Engineer: The target is a bacterial DUF4160 domain-containing protein: MPTVHREDGFNVIIYPNDHLPSHVHVIKGGGQVIIKLGSETEPPSLSQVYGDISNKEVVKALKIVATHQLKLITAWRTIHG

The starting binder is a nanobody: EVQLVESGGGVVQPGGSLRLSCAASGFTLSNQFLYWYRQAAGIERELIASILSEDDTDYVDSVKGRFTISRDNSENTMYLQMNSLRAEDTGLYYCAANVRLGRNSNEYYTYWGQGTLVTVSS

Predicted structure:
């Protein structure tokens, strides 16, 4: 499982076969949020929402990714290289 | 065409209040994810407040209790009421929206306003 961060039951995943733009899959329970990572000058942004996940959980996923943005961008670059 | 236009920025003294507006066109604000960001000089844009639904708001700790995000669907406008302003609140304030463009799409597109300047100084 290519989980790069875990927090509060959220699993942040970078798949090795995914394409640009840089993004993560955040899985919580039966739901998934796809979040574009952004850059040093652009915050992360919501891309897609699937499954059984509340609006509060979607925003929490976005906040988790924003808090760890540099770590996650570094992980994307390491994996996709 | 989707547009967000901020207004209401200005110069205020510490402890003062200001109300920012974000007028939307090309889509309705109801049922969209709505945000306020701010950017101080030399710093990345910071998410400070969000609306997930009419009753579901969230704030970063540094503005909790002082700022209130709201939406008026009849005016298609989002607001940020800023009270007890501090010098560290100085910056460009941007509204943003994640807009679902198709009824049957899981896709969201992000739109940004141009920013409105808030200066808190004595």

Where do they meet?

Analyst: The target offers a strand from Ser45 to Tyr50, a helix face from Asn55 to Lys63, and a loop including Pro43. The binder's CDR3 pairs with the strand, CDR1 and CDR2 meet the helix, and the framework covers Pro43. Numbering is sequential along each chain, not an antibody scheme. All structures and binding changes here are computed, not measured.

Engineer: The first step changes binder Phe33 to Asp and Glu107 to Asn. Phe33 touches target Leu46, Asn55 and Val58, and Glu107 touches Gln48. Harmful or helpful?

Analyst: Harmful, by prediction. No reliable pose emerges. A charge beside those greasy residues may be costly, but the two changes cannot be separated.

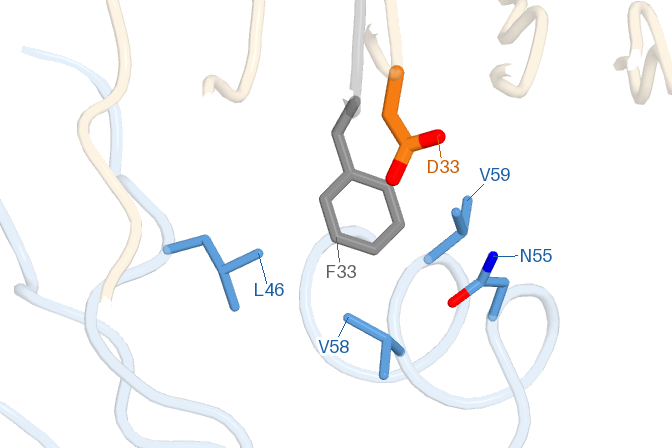
Phe33 to Asp, with the old side chain gray, the new one orange, and target Leu46, Asn55, Val58 and Val59 blue. Here and below, any dashes link polar atoms that lie close in one sampled model; the discussion ignores those that don't recur across predictions.

Engineer: Take Phe33 to Thr in CDR1, with Asp58 to Ser in CDR2. Asp58 forms a salt bridge with target Lys63. Tighter, looser or the same?

Analyst: Looser, as modelled, with the placement uncertain. Losing the ring, the charge or both could be responsible.

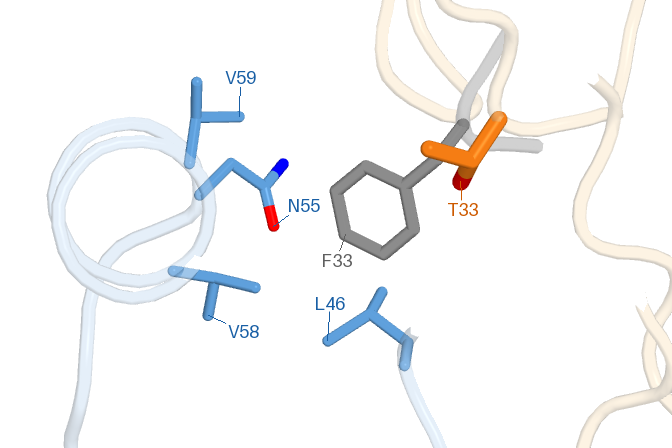
Phe33 to Thr, near target Leu46, Asn55, Val58 and Val59.

Engineer: Is changing only that Lys63 partner, Asp58 to Ile, likely to make the binder stickier?

Analyst: No, it is predicted to be less sticky. The pose is unresolved, but isoleucine cannot form a salt bridge, which suggests the charge matters.

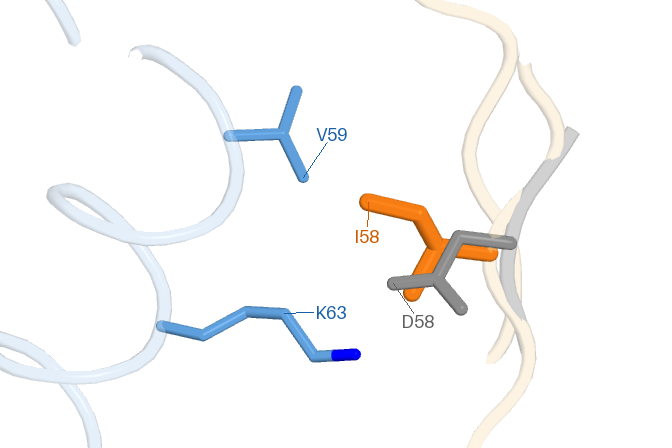
Asp58 to Ile, laid onto the earlier design's pose, near target Val59 and Lys63.

Engineer: In CDR3, Asn98 rests against target Leu46. How does Asn98 to Glu affect affinity?

Analyst: No discernible effect is predicted, so the starting design remains the current lead. Glu98 keeps the contact and hydrogen bonds to the Leu46 backbone. Binder Phe33 and Leu47 gain helix contacts, but binder Asp56 loses its salt bridge to target Lys56, so the effects may cancel.

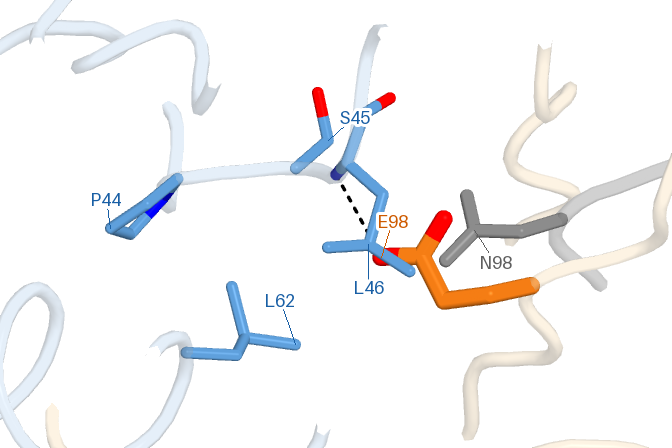
Asn98 to Glu, near target Pro44, Ser45, Leu46 and Leu62.

Engineer: Ser53 in CDR2 has no steady contact with the target. Would Ser53 to Asn give a stronger or weaker binder?

Analyst: Stronger, by prediction, and it becomes the current lead. Asn53 only grazes target Asn55, which hardly explains the gain.

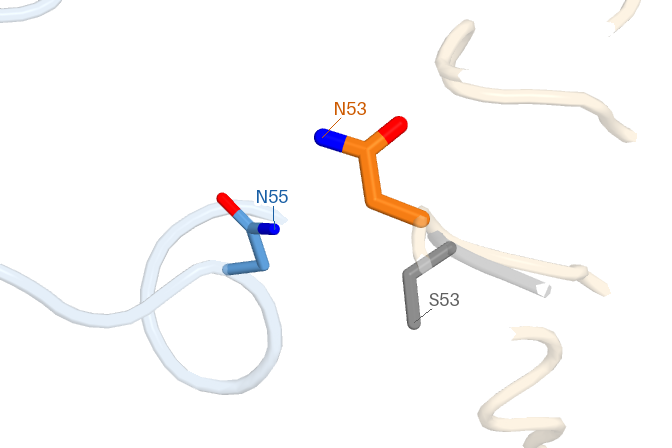
Ser53 to Asn, beside target Asn55.

Engineer: Tyr108 in CDR3 lies against target Leu46, Ser47 and Val49, pairing backbones with Ser47. Does Tyr108 to Phe retain more or less affinity than the current lead?

Analyst: Less, as computed, and no dependable pose appears. Only a hydroxyl is removed, and the earlier contacts do not show why that matters.

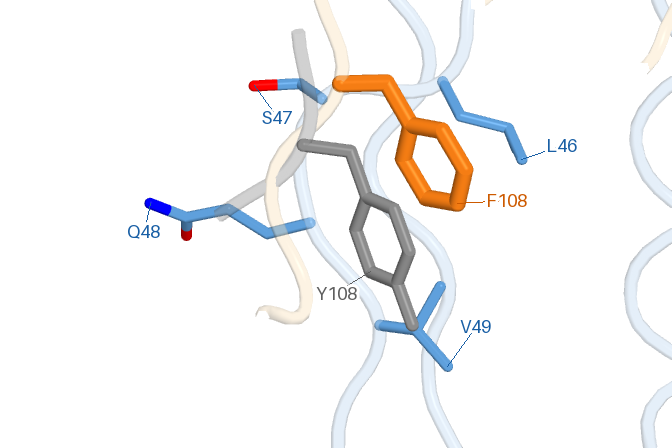
Tyr108 to Phe, along target Leu46 through Val49.

Engineer: Tyr35 in CDR1 touches target Leu62. Is Tyr35 to Pro harmful or helpful?

Analyst: Harmful, the prediction says, and the binding mode is unclear. Proline removes the ring and may also distort the binder's own strand.

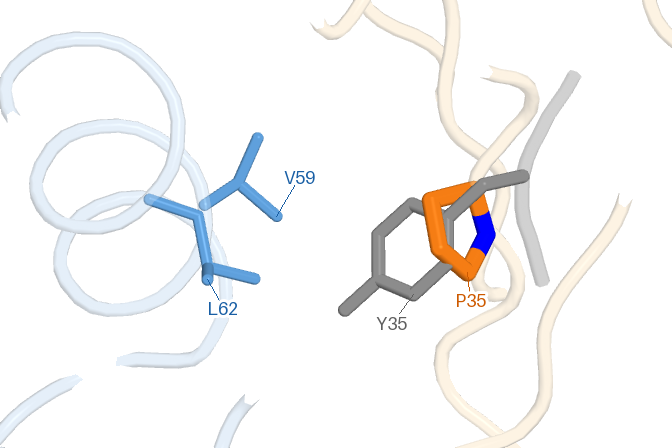
Tyr35 to Pro, near target Val59 and Leu62.

Engineer: Back at the ring lying on the target strand, what is the verdict on Tyr108 to Leu?

Analyst: Far looser predicted binding, with no trustworthy pose. Leucine is hydrophobic, but its branched shape probably substitutes poorly for a flat ring.

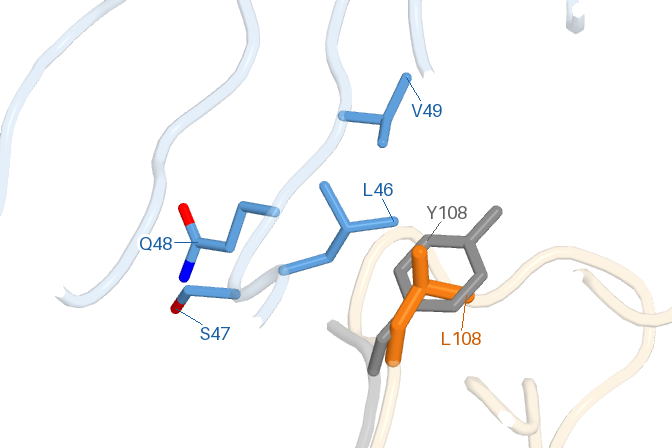
Tyr108 to Leu, along target Leu46 through Val49.

Engineer: Is Asn98 to Tyr, at the contact with target Leu46, likely to make the binder stickier?

Analyst: No, it is expected to be far less sticky. The complex is uncertain, though the ring may be too bulky for a space that tolerates flexible glutamate.

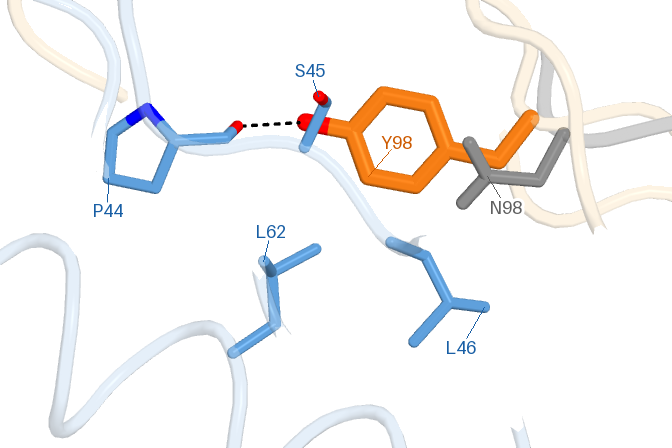
Asn98 to Tyr, near target Pro44, Ser45, Leu46 and Leu62.

Engineer: Evaluate Asn98 to Ser at that same contact.

Analyst: Predicted affinity increases, and Ser98 joins Asn53 in the current lead. It still touches target Leu46, so a smaller side chain may simply fit more comfortably.

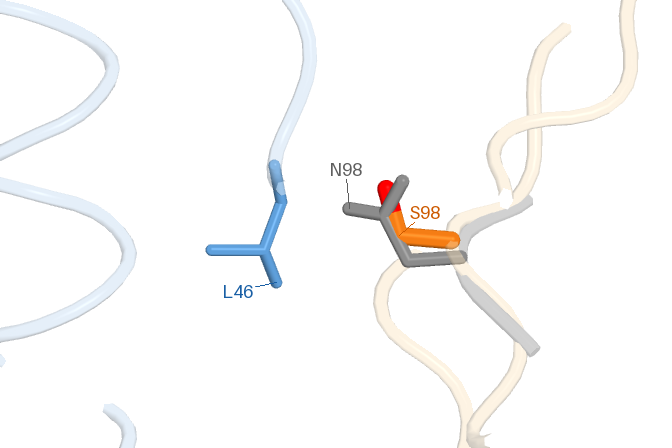
Asn98 to Ser, beside target Leu46.

Engineer: Tyr108 now touches target Leu46 and Val49 and keeps its backbone bond to Ser47. Would Tyr108 to Trp be stronger or weaker?

Analyst: Weaker, as modelled. Trp108 preserves those contacts and binder Glu44 reaches target Leu70, but binder Ser98 leaves Leu46 and Glu107 leaves Gln48. The larger ring may displace its neighbours.

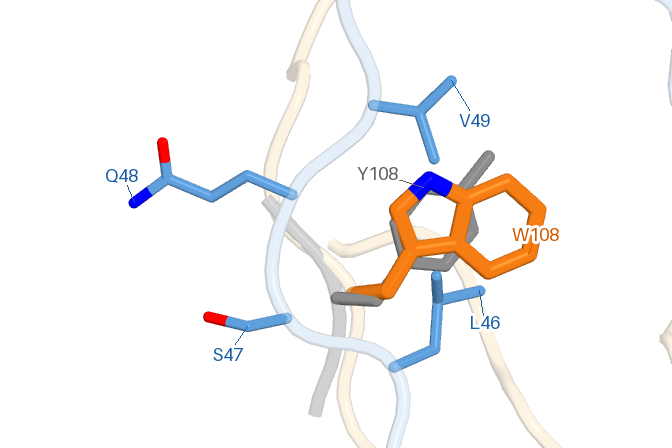
Tyr108 to Trp, along target Leu46 through Val49.

Engineer: Combine Glu107 to Arg, at the contact with target Gln48, and Tyr108 to Phe, over Leu46 and Val49. Does that retain more or less affinity?

Analyst: More, by prediction, and both enter the current lead. Arg107 touches Gln48, while Phe108 keeps the backbone pairing and covers Leu46, Ser47 and Val49. Binder Asn106 trades its contact with target Tyr50 for another hydrogen bond to the Val49 backbone. Phe108 alone fares worse in the earlier design, so Arg107 may outweigh it, or its effect may depend on Arg107 or Ser98.

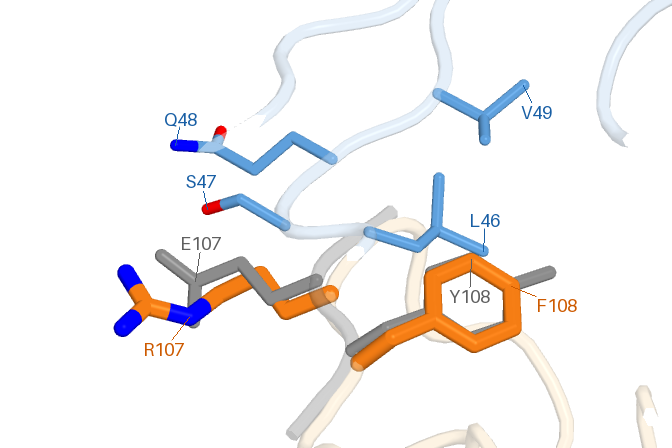
Tyr108 to Phe and Glu107 to Arg, along target Leu46 through Val49.

Engineer: Phe33 now touches target Leu46, Asn55, Val58 and Val59. Is Phe33 to Ile harmful or helpful?

Analyst: Harmful, as computed. Ile33 only brushes Leu46, Val58 and Val59. Binder Phe108 also loses its packing against Ser47, though Asn106 regains Tyr50. Isoleucine seems too small to fill the space between strand and helix.

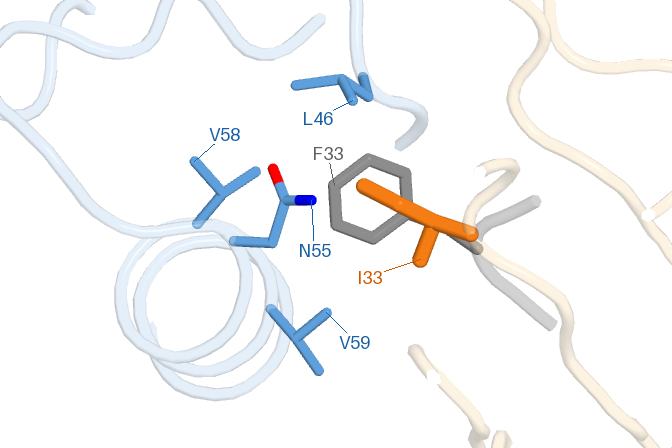
Phe33 to Ile, near target Leu46, Asn55, Val58 and Val59.

Engineer: Leu52 in CDR2 leans on target Asn55, Lys56 and Val59. Is Leu52 to Gln tighter, looser or the same?

Analyst: Tighter, by prediction, and it is carried forward. Gln52 keeps Asn55 and Val59 but not Lys56, and binder Leu47 leaves target Lys63. The contacts do not explain the gain, although an amide may suit this partly polar patch.

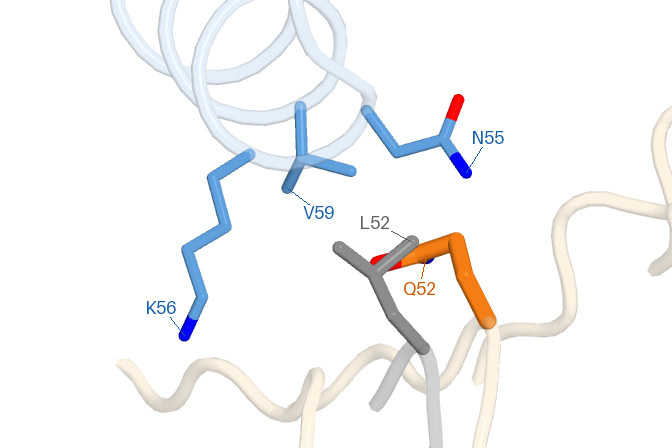
Leu52 to Gln, near target Asn55, Lys56 and Val59.

Engineer: Asp58 sits against target Lys63 and pairs with its charge. Is Asp58 to Glu likely to be stickier?

Analyst: No, it is predicted to be far less sticky. Yet the contact and salt bridge survive, binder Leu47 gains target Leu62 and Lys63, and binder Glu44 gains Leu70. None of that explains the loss; perhaps the longer side chain strains the fit.

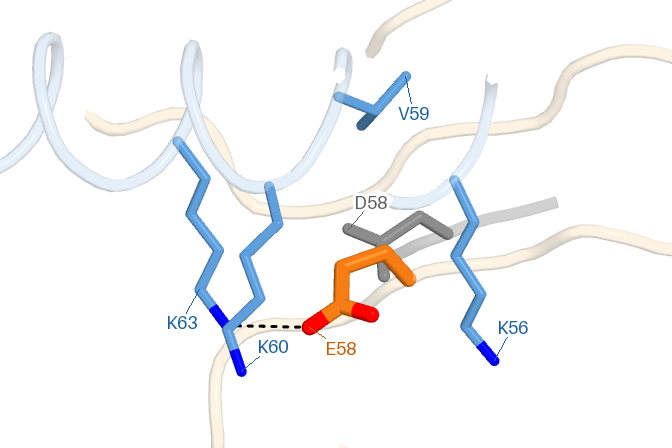
Asp58 to Glu, near target Lys56, Val59, Lys60 and Lys63.

Engineer: Phe108 covers target Leu46, Ser47 and Val49. What does Phe108 to Met do to affinity?

Analyst: Predicted affinity falls sharply. Met108 keeps those contacts and the backbone pairing, while binder Asn106 swaps its extra hydrogen bond for packing against target Val49 and Tyr50. A flexible chain probably supports this region less well than a rigid ring.

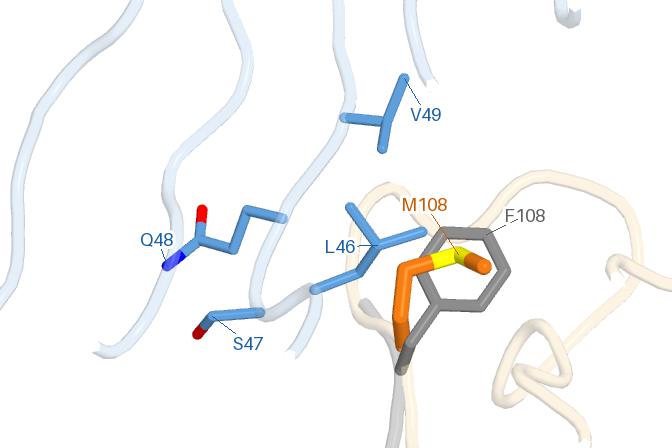
Phe108 to Met, along target Leu46 through Val49.

Engineer: Which design is best overall?

Analyst: The one carrying Leu52 to Gln, Ser53 to Asn, Asn98 to Ser, Glu107 to Arg and Tyr108 to Phe: EVQLVESGGGVVQPGGSLRLSCAASGFTLSNQFLYWYRQAAGIERELIASIQNEDDTDYVDSVKGRFTISRDNSENTMYLQMNSLRAEDTGLYYCAASVRLGRNSNRFYTYWGQGTLVTVSS

It is predicted to bind far better than the start, with a confidently modelled interface.

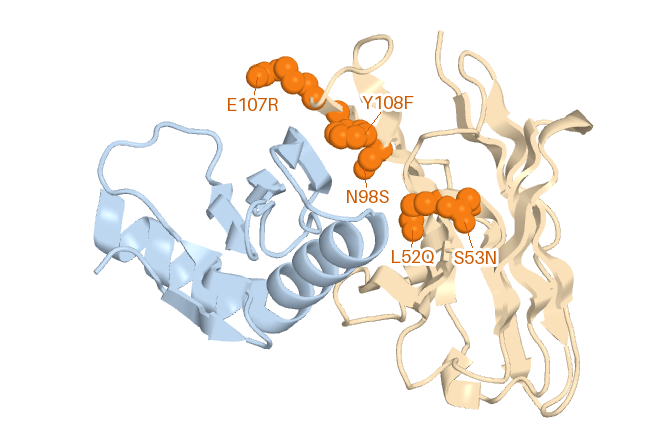
The final complex, with the target pale blue, the binder pale orange, and side chains that differ from the start as orange spheres.

Engineer: What does this target want from a binder?

Analyst: Along the target strand, the predictions favor backbone pairing through binder residues 106 and 108, with a single aromatic ring at 108 rather than Leu, Met or Trp. Phe108 is favored only in the company of Ser98 and Arg107, the latter hydrogen bonding to target Gln48 in the final design. Position 98 does best with small serine and poorly with bulky tyrosine.

Toward the helix, they favor the binder's Phe33 over a smaller side chain, Tyr35 over proline, and the amides Gln52 and Asn53. Framework Tyr37, Arg45 and Trp112 cover target Pro43, though no step tests them. Opposite target Lys63, they favor keeping Asp58, avoiding both uncharged isoleucine and the longer glutamate.